Nanobody mutants against a Dermacoccaceae cold-shock protein

The target was a cold-shock protein from Dermacoccaceae, possibly a single domain of it.

Target sequence: MTHHTQASVHRFDEAAFTGELITDAGRVLPFDADAFARSGLRTLRVGQRLNVDHGPDGIRRLWIEGIGTGQQIR

Starting nanobody, numbered sequentially along the chain: EVQLVESGGGLVQPGGSLRLSCVGSGRISSFIFMGWYRQAPGQEPEFLARILSDGLTFYADSVKGRFTISRDLAKSTVYLQMDYLKPEDTAVYYCNALSRSGPRAAWGQGTQVTVSS

Modelled complex:
């Protein structure tokens, strides 16, 4: 069973970089600034579509295809 | 109580390089990320680069390969090395940081970068 789903941004706090997503099934998923920061996205808008991986502890990853590949710094 | 100050901006010819610095003041106990954005007149702010507390970095496609984010934790400083500058890189460059102890990101005042022949 995959935990991958699509969701829309329900709320985004641009000062704190936190917010909520709502899945197509209607589930509201909060995300913290760490999850946002790891997405590589510059900002989010209410209604923006995202891919989401989530687990029991909340959102593990949110992304748009082709954006957010990280690089390790020495 | 964290304040950020950018420096290193200026006028440079196309193909040139600049290194921006962002120095934090106050007490920084930890951060989730530090990063760089820019805004040109009449345009929305553009994300450039971000470095997370574990050292993972992200870059916008528009600057990948030309810009390098780095940091010196002992100096509370994040850097943006900008190479092969183009006129479209002209903008005010801002750094930001989000600490785990504060509810809001801190932003610097901005430093102007102008790329013109």
């Amino acid at each position: 069973m995959t935990h991958h789903t699509q969701a829309s941004v329900h709320r985004f706090d641009e000062a704190a970089f936190t917010g909520e997503l709502i899945t197509d099934a209607g589930r509201v998923l909060p995300f913290d600034a760490d999850a946002f920061a790891r997405s590589g996205l510059r900002t989010l808008r209410v209604g923006q579509r995202l891919n989401v991986d989530h687990g029991p502890d909340g959102i593990r990853r949110l992304w748009i295809e082709g954006i957010g590949t990280g690089q390790q710094i020495r | 109580e964290v304040q950020l100050v950018e420096s290193g901006g200026g006028l440079v010819q196309p193909g040139g390089s600049l290194r921006l610095s962002c120095v934090g003041s106050g007490r920084i106990s930890s951060f989730i990320f530090m990063g760089w954005y820019r805004q040109a007149p009449g345009q929305e702010p553009e994300f450039l680069a971000r470095i997370l507390s574990d050292g993972l970095t992200f870059y916008a496609d528009s600057v990948k390969g030309r810009f390098t984010i780095s940091r010196d934790l002992a100096k509370s400083t994040v850097y943006l090395q900008m190479d092969y500058l183009k006129p479209e890189d002209t903008a005010v460059y801002y750094c930001n940081a989000l600490s785990r102890s504060g509810p809001r990101a801190a932003w610097g005042q901005g430093t102007q970068v102008t790329v013109s022949s």

All structures and effects described here came from computational prediction, and none was measured.

Ile51Val with Leu52Tyr, both in CDR2, made predicted binding weaker. Ile51 had rested against target Ile73, and Leu52 against target Ala37 and Arg38. The mutant could not be placed reliably. A bulky tyrosine may have crowded the target helix, but the mutations were not separated, and the starting nanobody remained the working design.

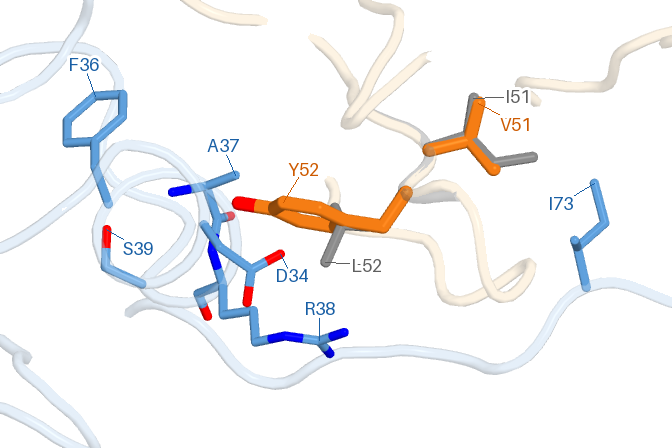
Ile51Val and Leu52Tyr overlaid on the earlier pose near target Ala37, Arg38 and Ile73, with old side chains gray, new ones orange and target residues blue. The close-ups each come from a single predicted structure, whose polar contacts are dashed; the discussion ignores those that don't recur across predictions.

With Phe58Trp in CDR2, the target was predicted to be held about equally tightly. Phe58 lay across target Arg38, Gly40 and Gly68 to Gly70. Tryptophan hydrogen-bonded to the Arg38 backbone and reached Ser39, but left Gly68 and Thr69, while binder Asp54 lost its backbone hydrogen bond to target Gln72. Gains and losses may have cancelled, and the mutation was not kept.

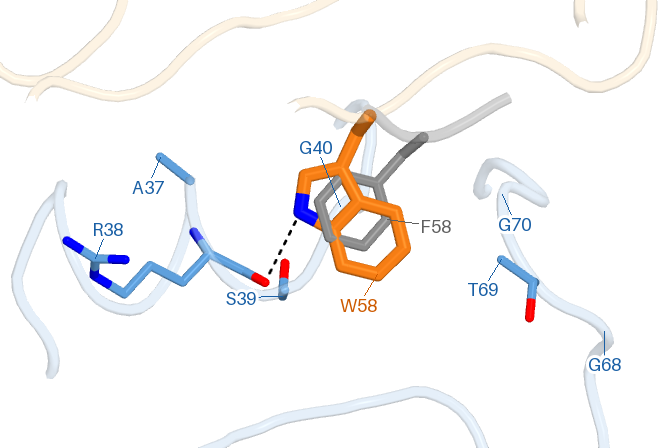
Phe58Trp beside target Arg38 to Gly40 and Gly68 to Gly70.

Phe33Asn in CDR1 left the working design as the better predicted binder. Phe33 had met target Phe17 and Ala37, and no dependable pose emerged without it. A small polar amide was probably a poor substitute for a ring on this hydrophobic patch.

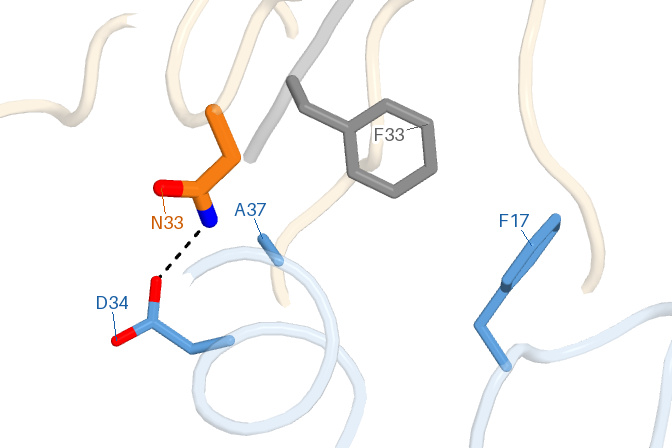
Phe33Asn near target Phe17 and Ala37.

Ile32Leu in CDR1 produced predicted binding equivalent to the working design's and was dropped. Isoleucine sat against target Ala33 and Asp34, which leucine only grazed, and binder Asp54 again lost its bond to target Gln72. Close packing at position 32 seemed to matter little here.

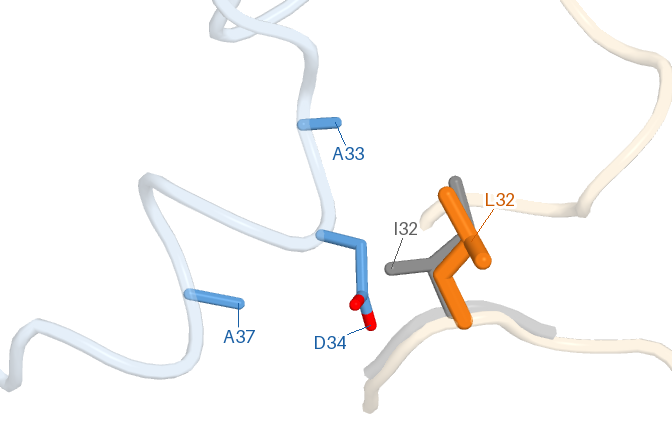
Ile32Leu beside target Ala33 and Asp34.

The binder bearing Arg104Ile in CDR3 performed like the working design in the prediction and was set aside. Both side chains touched target Ala15, suggesting that this contact did not need a positive charge.

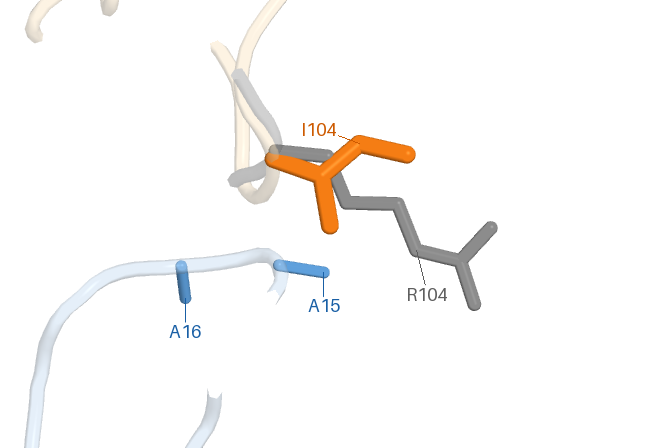
Arg104Ile beside target Ala15 and Ala16.

The modelled complex with Thr57Asn in CDR2 was likely no different in strength, so threonine stayed. Asparagine kept the main-chain hydrogen bond with target Gln71 and the contact with Ile73, but lost threonine's additional bond to the Gln71 backbone. That bond appeared dispensable.

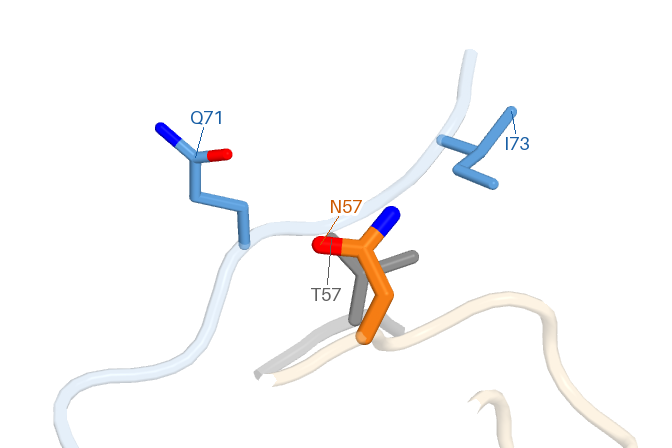
Thr57Asn beside target Gln71 and Ile73.

Arg100Trp with Arg104Ser, both in CDR3, made no real difference to predicted binding, and neither was retained. Tryptophan settled against target Asp34, which Arg100 had only brushed, and serine still touched target Ala15. Binder Asp54 lost its bond to target Gln72. The added aromatic contact brought no net benefit in this pairing.

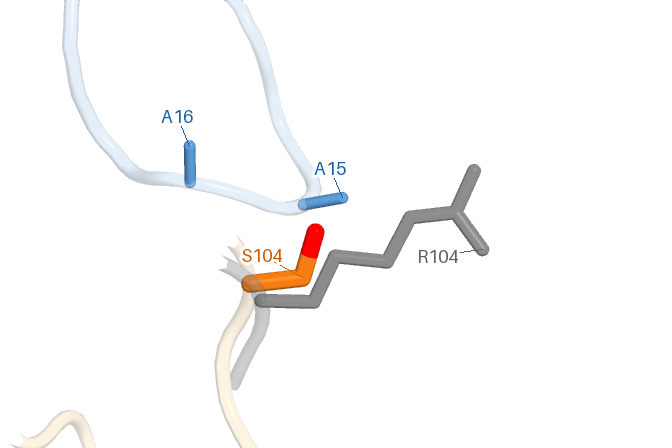
Arg104Ser beside target Ala15 and Ala16.

With Thr57Val in CDR2 and Leu98Met in CDR3, the target was predicted to be held more tightly, and this mutant became the working design. Valine, shaped like threonine but nonpolar, stayed against target Ile73 without the hydrogen bonds to Gln71, although the main-chain bond reappeared in later models. Methionine touched target Ala16, whereas leucine had touched Phe17. A more hydrophobic neighbor may have suited Ile73, but either mutation could have supplied the gain.

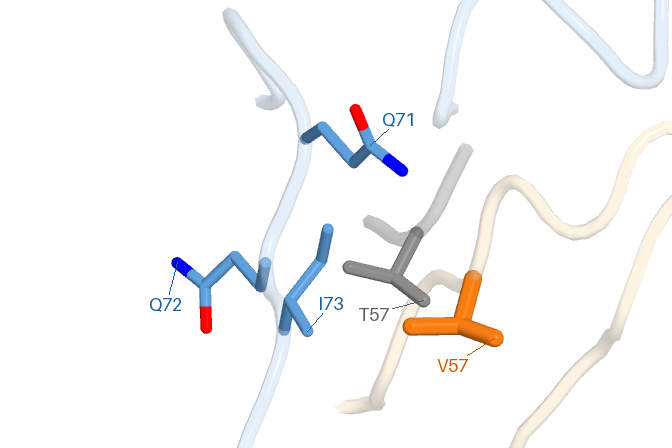
Thr57Val beside target Gln71 to Ile73.

Ile32Val in CDR1 with Gly55Arg in CDR2 outperformed the working design as a predicted binder, and both were carried forward. Valine preserved the contacts with target Ala33 and Asp34. Gly55 had by then only skimmed target Gln71, whereas arginine formed a main-chain hydrogen bond with target Ile73 and lay along Ile73 and Arg74. Firmer contact with the target's tail may have helped, though its share could not be separated from valine's.

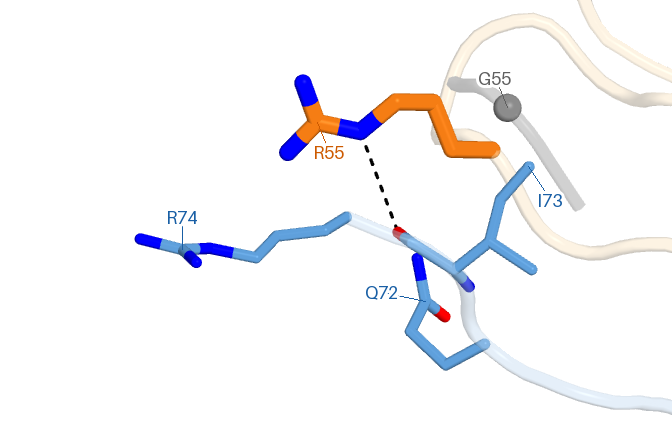
Gly55Arg beside target Gln72 to Arg74.

Phe58Trp, tried on this new background, produced much looser predicted binding and was rejected. Phenylalanine had still covered target Arg38, Gly40 and Gly68 to Gly70, but the mutant had no trustworthy pose. Since tryptophan had been tolerated earlier, the intervening mutations had apparently changed what the site could accept.

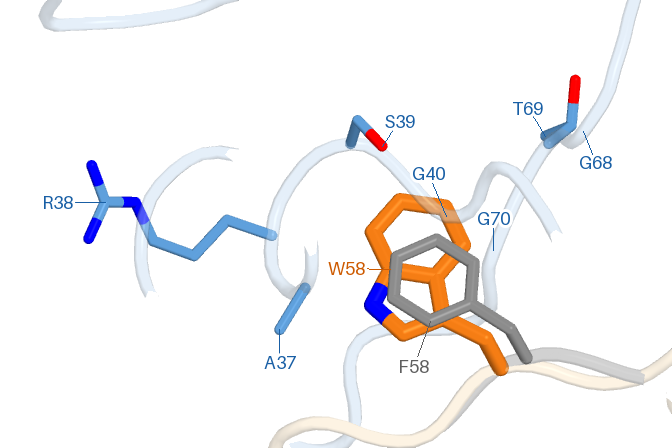
Phe58Trp near target Arg38 to Gly40 and Gly68 to Gly70.

The binder bearing Arg55Gly and Phe58Trp was predicted to outperform the working design, and replaced it. Glycine gave up arginine's packing against target Ile73 and Arg74 but kept the main-chain bond to Ile73. Tryptophan retained phenylalanine's contacts, added target Ser39 and Ile67, and hydrogen-bonded to the Arg38 backbone. Binder Ile51 gained contact with target Ile73 and binder Leu56 with Arg38, while Leu56 and Val57 drew away from target Gln71. Only position 55 distinguished this mutant from the previous one, so glycine's flexibility or small size may have let CDR2 seat the larger ring.

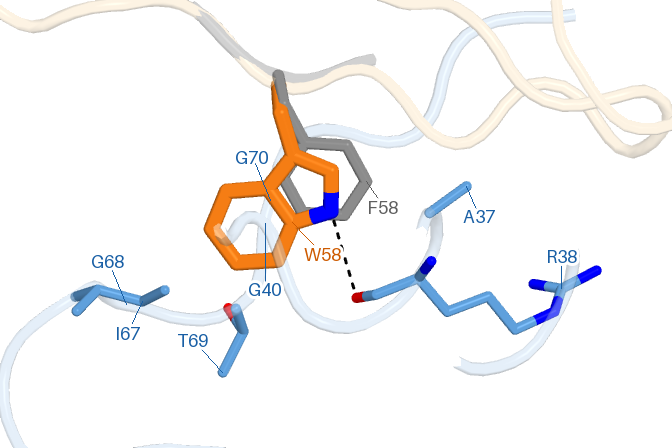
Phe58Trp beside target Arg38, Gly40 and Ile67 to Gly70.

The modelled complex with Asp54Gln in CDR2 and Asn96Gly in CDR3 was likely far looser, and both were discarded. Glutamine kept the backbone hydrogen bond to target Gln72 but lost aspartate's salt bridge with target Arg38. Asn96 had only slight contact with target Phe17, and glycine had no lasting contact at all. The missing charge pair was a plausible cause, although glycine might also have loosened CDR3.

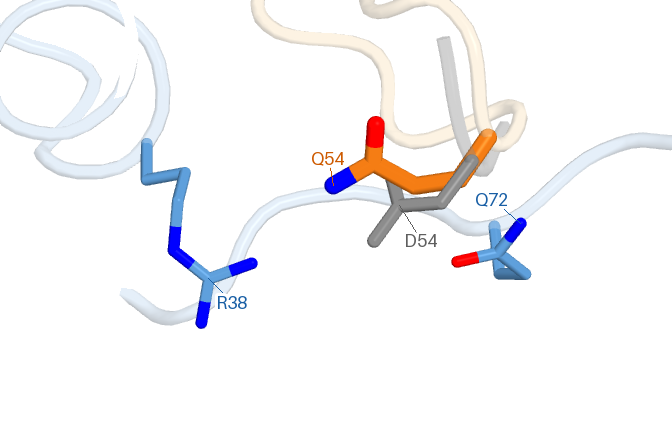
Asp54Gln beside target Arg38 and Gln72.

Tyr59Phe in CDR2 made predicted binding stronger and joined the working design. Tyrosine had leaned on target Gln71, which phenylalanine touched only lightly. The hydroxyl was apparently unnecessary, but the contacts did not explain the gain.

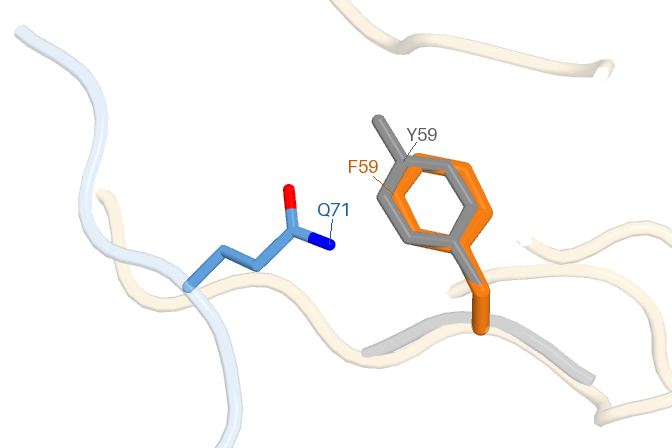
Tyr59Phe beside target Gln71.

With Trp58Tyr, the target was predicted to be held far more weakly, so tryptophan stayed. Tyrosine still hydrogen-bonded to the backbone of target Arg38 but did not reach Ser39 or Ile67. Binder Leu56 also lost target Arg38, and binder framework Arg71 lost a hydrogen bond to the backbone of target Arg74. This suggested that tryptophan's broad surface mattered beyond its hydrogen bond.

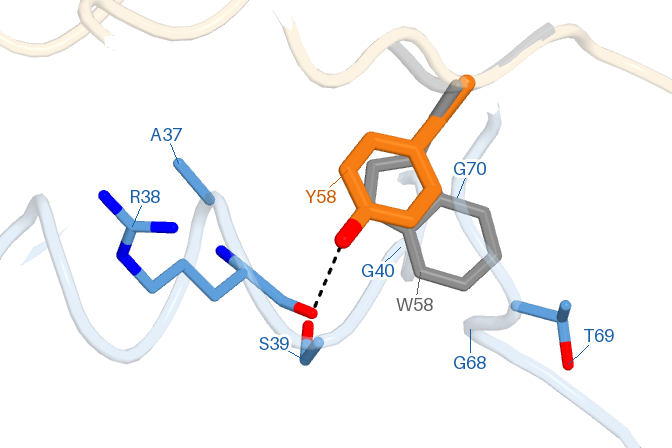
Trp58Tyr beside target Arg38 to Gly40 and Gly68 to Gly70.

Phe33Trp left the working design as much the better predicted binder. Both rings contacted target Phe17 and Ala37, so the contacts offered no clear explanation. Together with the asparagine mutant, this hinted at a patch that suited phenylalanine's particular size and nonpolar character.

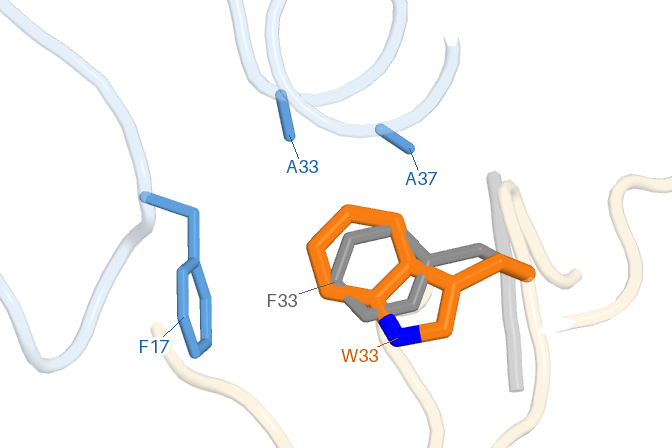
Phe33Trp beside target Phe17, Ala33 and Ala37.

Arg50Asp with Val57Gln, both in CDR2, produced far looser predicted binding and was not adopted. Arg50 had lain against target Ala37 and hydrogen-bonded to the Leu41 backbone, while Val57 had contacted target Gln71 and Ile73 and bonded to the Gln71 main chain. The mutant's position on the target was uncertain. Short, acidic aspartate could not donate arginine's hydrogen bond, and polar asparagine had earlier been tolerated at 57, making Arg50Asp the likelier, though unproven, cause.

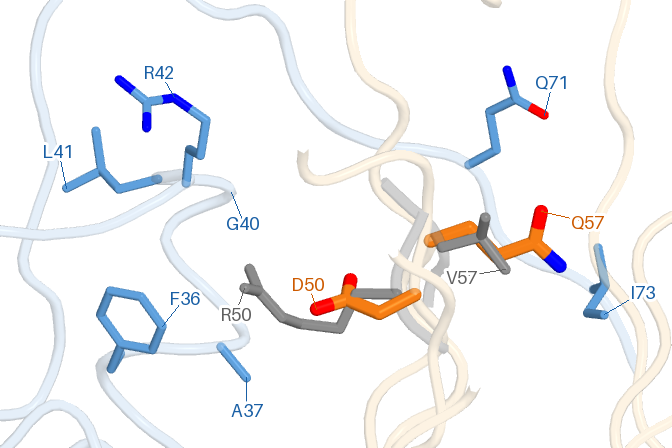
Arg50Asp and Val57Gln overlaid on the earlier pose near target Ala37, Leu41, Gln71 and Ile73.

The binder bearing Ile51Val alone outperformed the working design in the prediction and was kept. Valine maintained the contact with target Ile73, and binder Arg71 now reached Ile73 too, perhaps because the smaller side chain left room. This pointed to Leu52Tyr as the trouble in the first mutant, although the background had since changed.

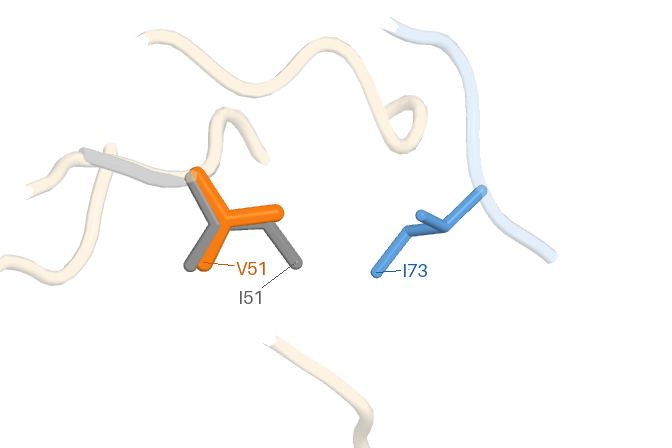
Ile51Val beside target Ile73.

That mutant was the best overall, with a confidently modelled interface and far stronger predicted binding than the starting nanobody. It carried Ile32Val, Ile51Val, Thr57Val, Phe58Trp, Tyr59Phe and Leu98Met.

Final sequence: EVQLVESGGGLVQPGGSLRLSCVGSGRISSFVFMGWYRQAPGQEPEFLARVLSDGLVWFADSVKGRFTISRDLAKSTVYLQMDYLKPEDTAVYYCNAMSRSGPRAAWGQGTQVTVSS

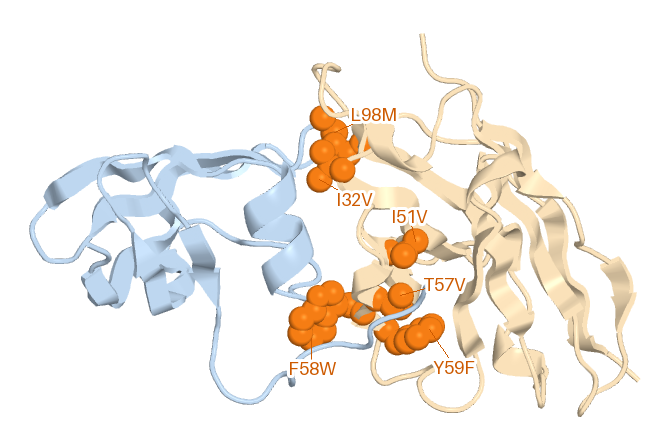
The whole final complex, with the target pale blue, the binder pale orange and side chains that differ from the start as orange spheres.

Overall, the predictions favored an interface carried mainly by CDR2. Binder position 58 did best with tryptophan spanning target Arg38 to Gly40 and Ile67 to Gly70, provided position 55 was glycine rather than arginine. The favored designs kept an acidic Asp54 opposite target Arg38, a long hydrogen-bond donor in Arg50 for the target Leu41 backbone, and an aliphatic Leu52 against the target helix. Target Ile73 was best served by compact valines at binder positions 51 and 57, alongside main-chain bonds to the target's tail. Phenylalanine was preferred at binder position 33, against target Phe17 and Ala37, and at 59. Binder positions 32 and 104 were more permissive, and Met98 was favored only as part of a pair.

The predictions argued against asparagine or tryptophan at binder position 33, tyrosine at 58, and Arg55 combined with Trp58. Tyrosine at 52, aspartate at 50 and loss of the charge at 54 also looked best avoided, though each was tested only alongside another mutation.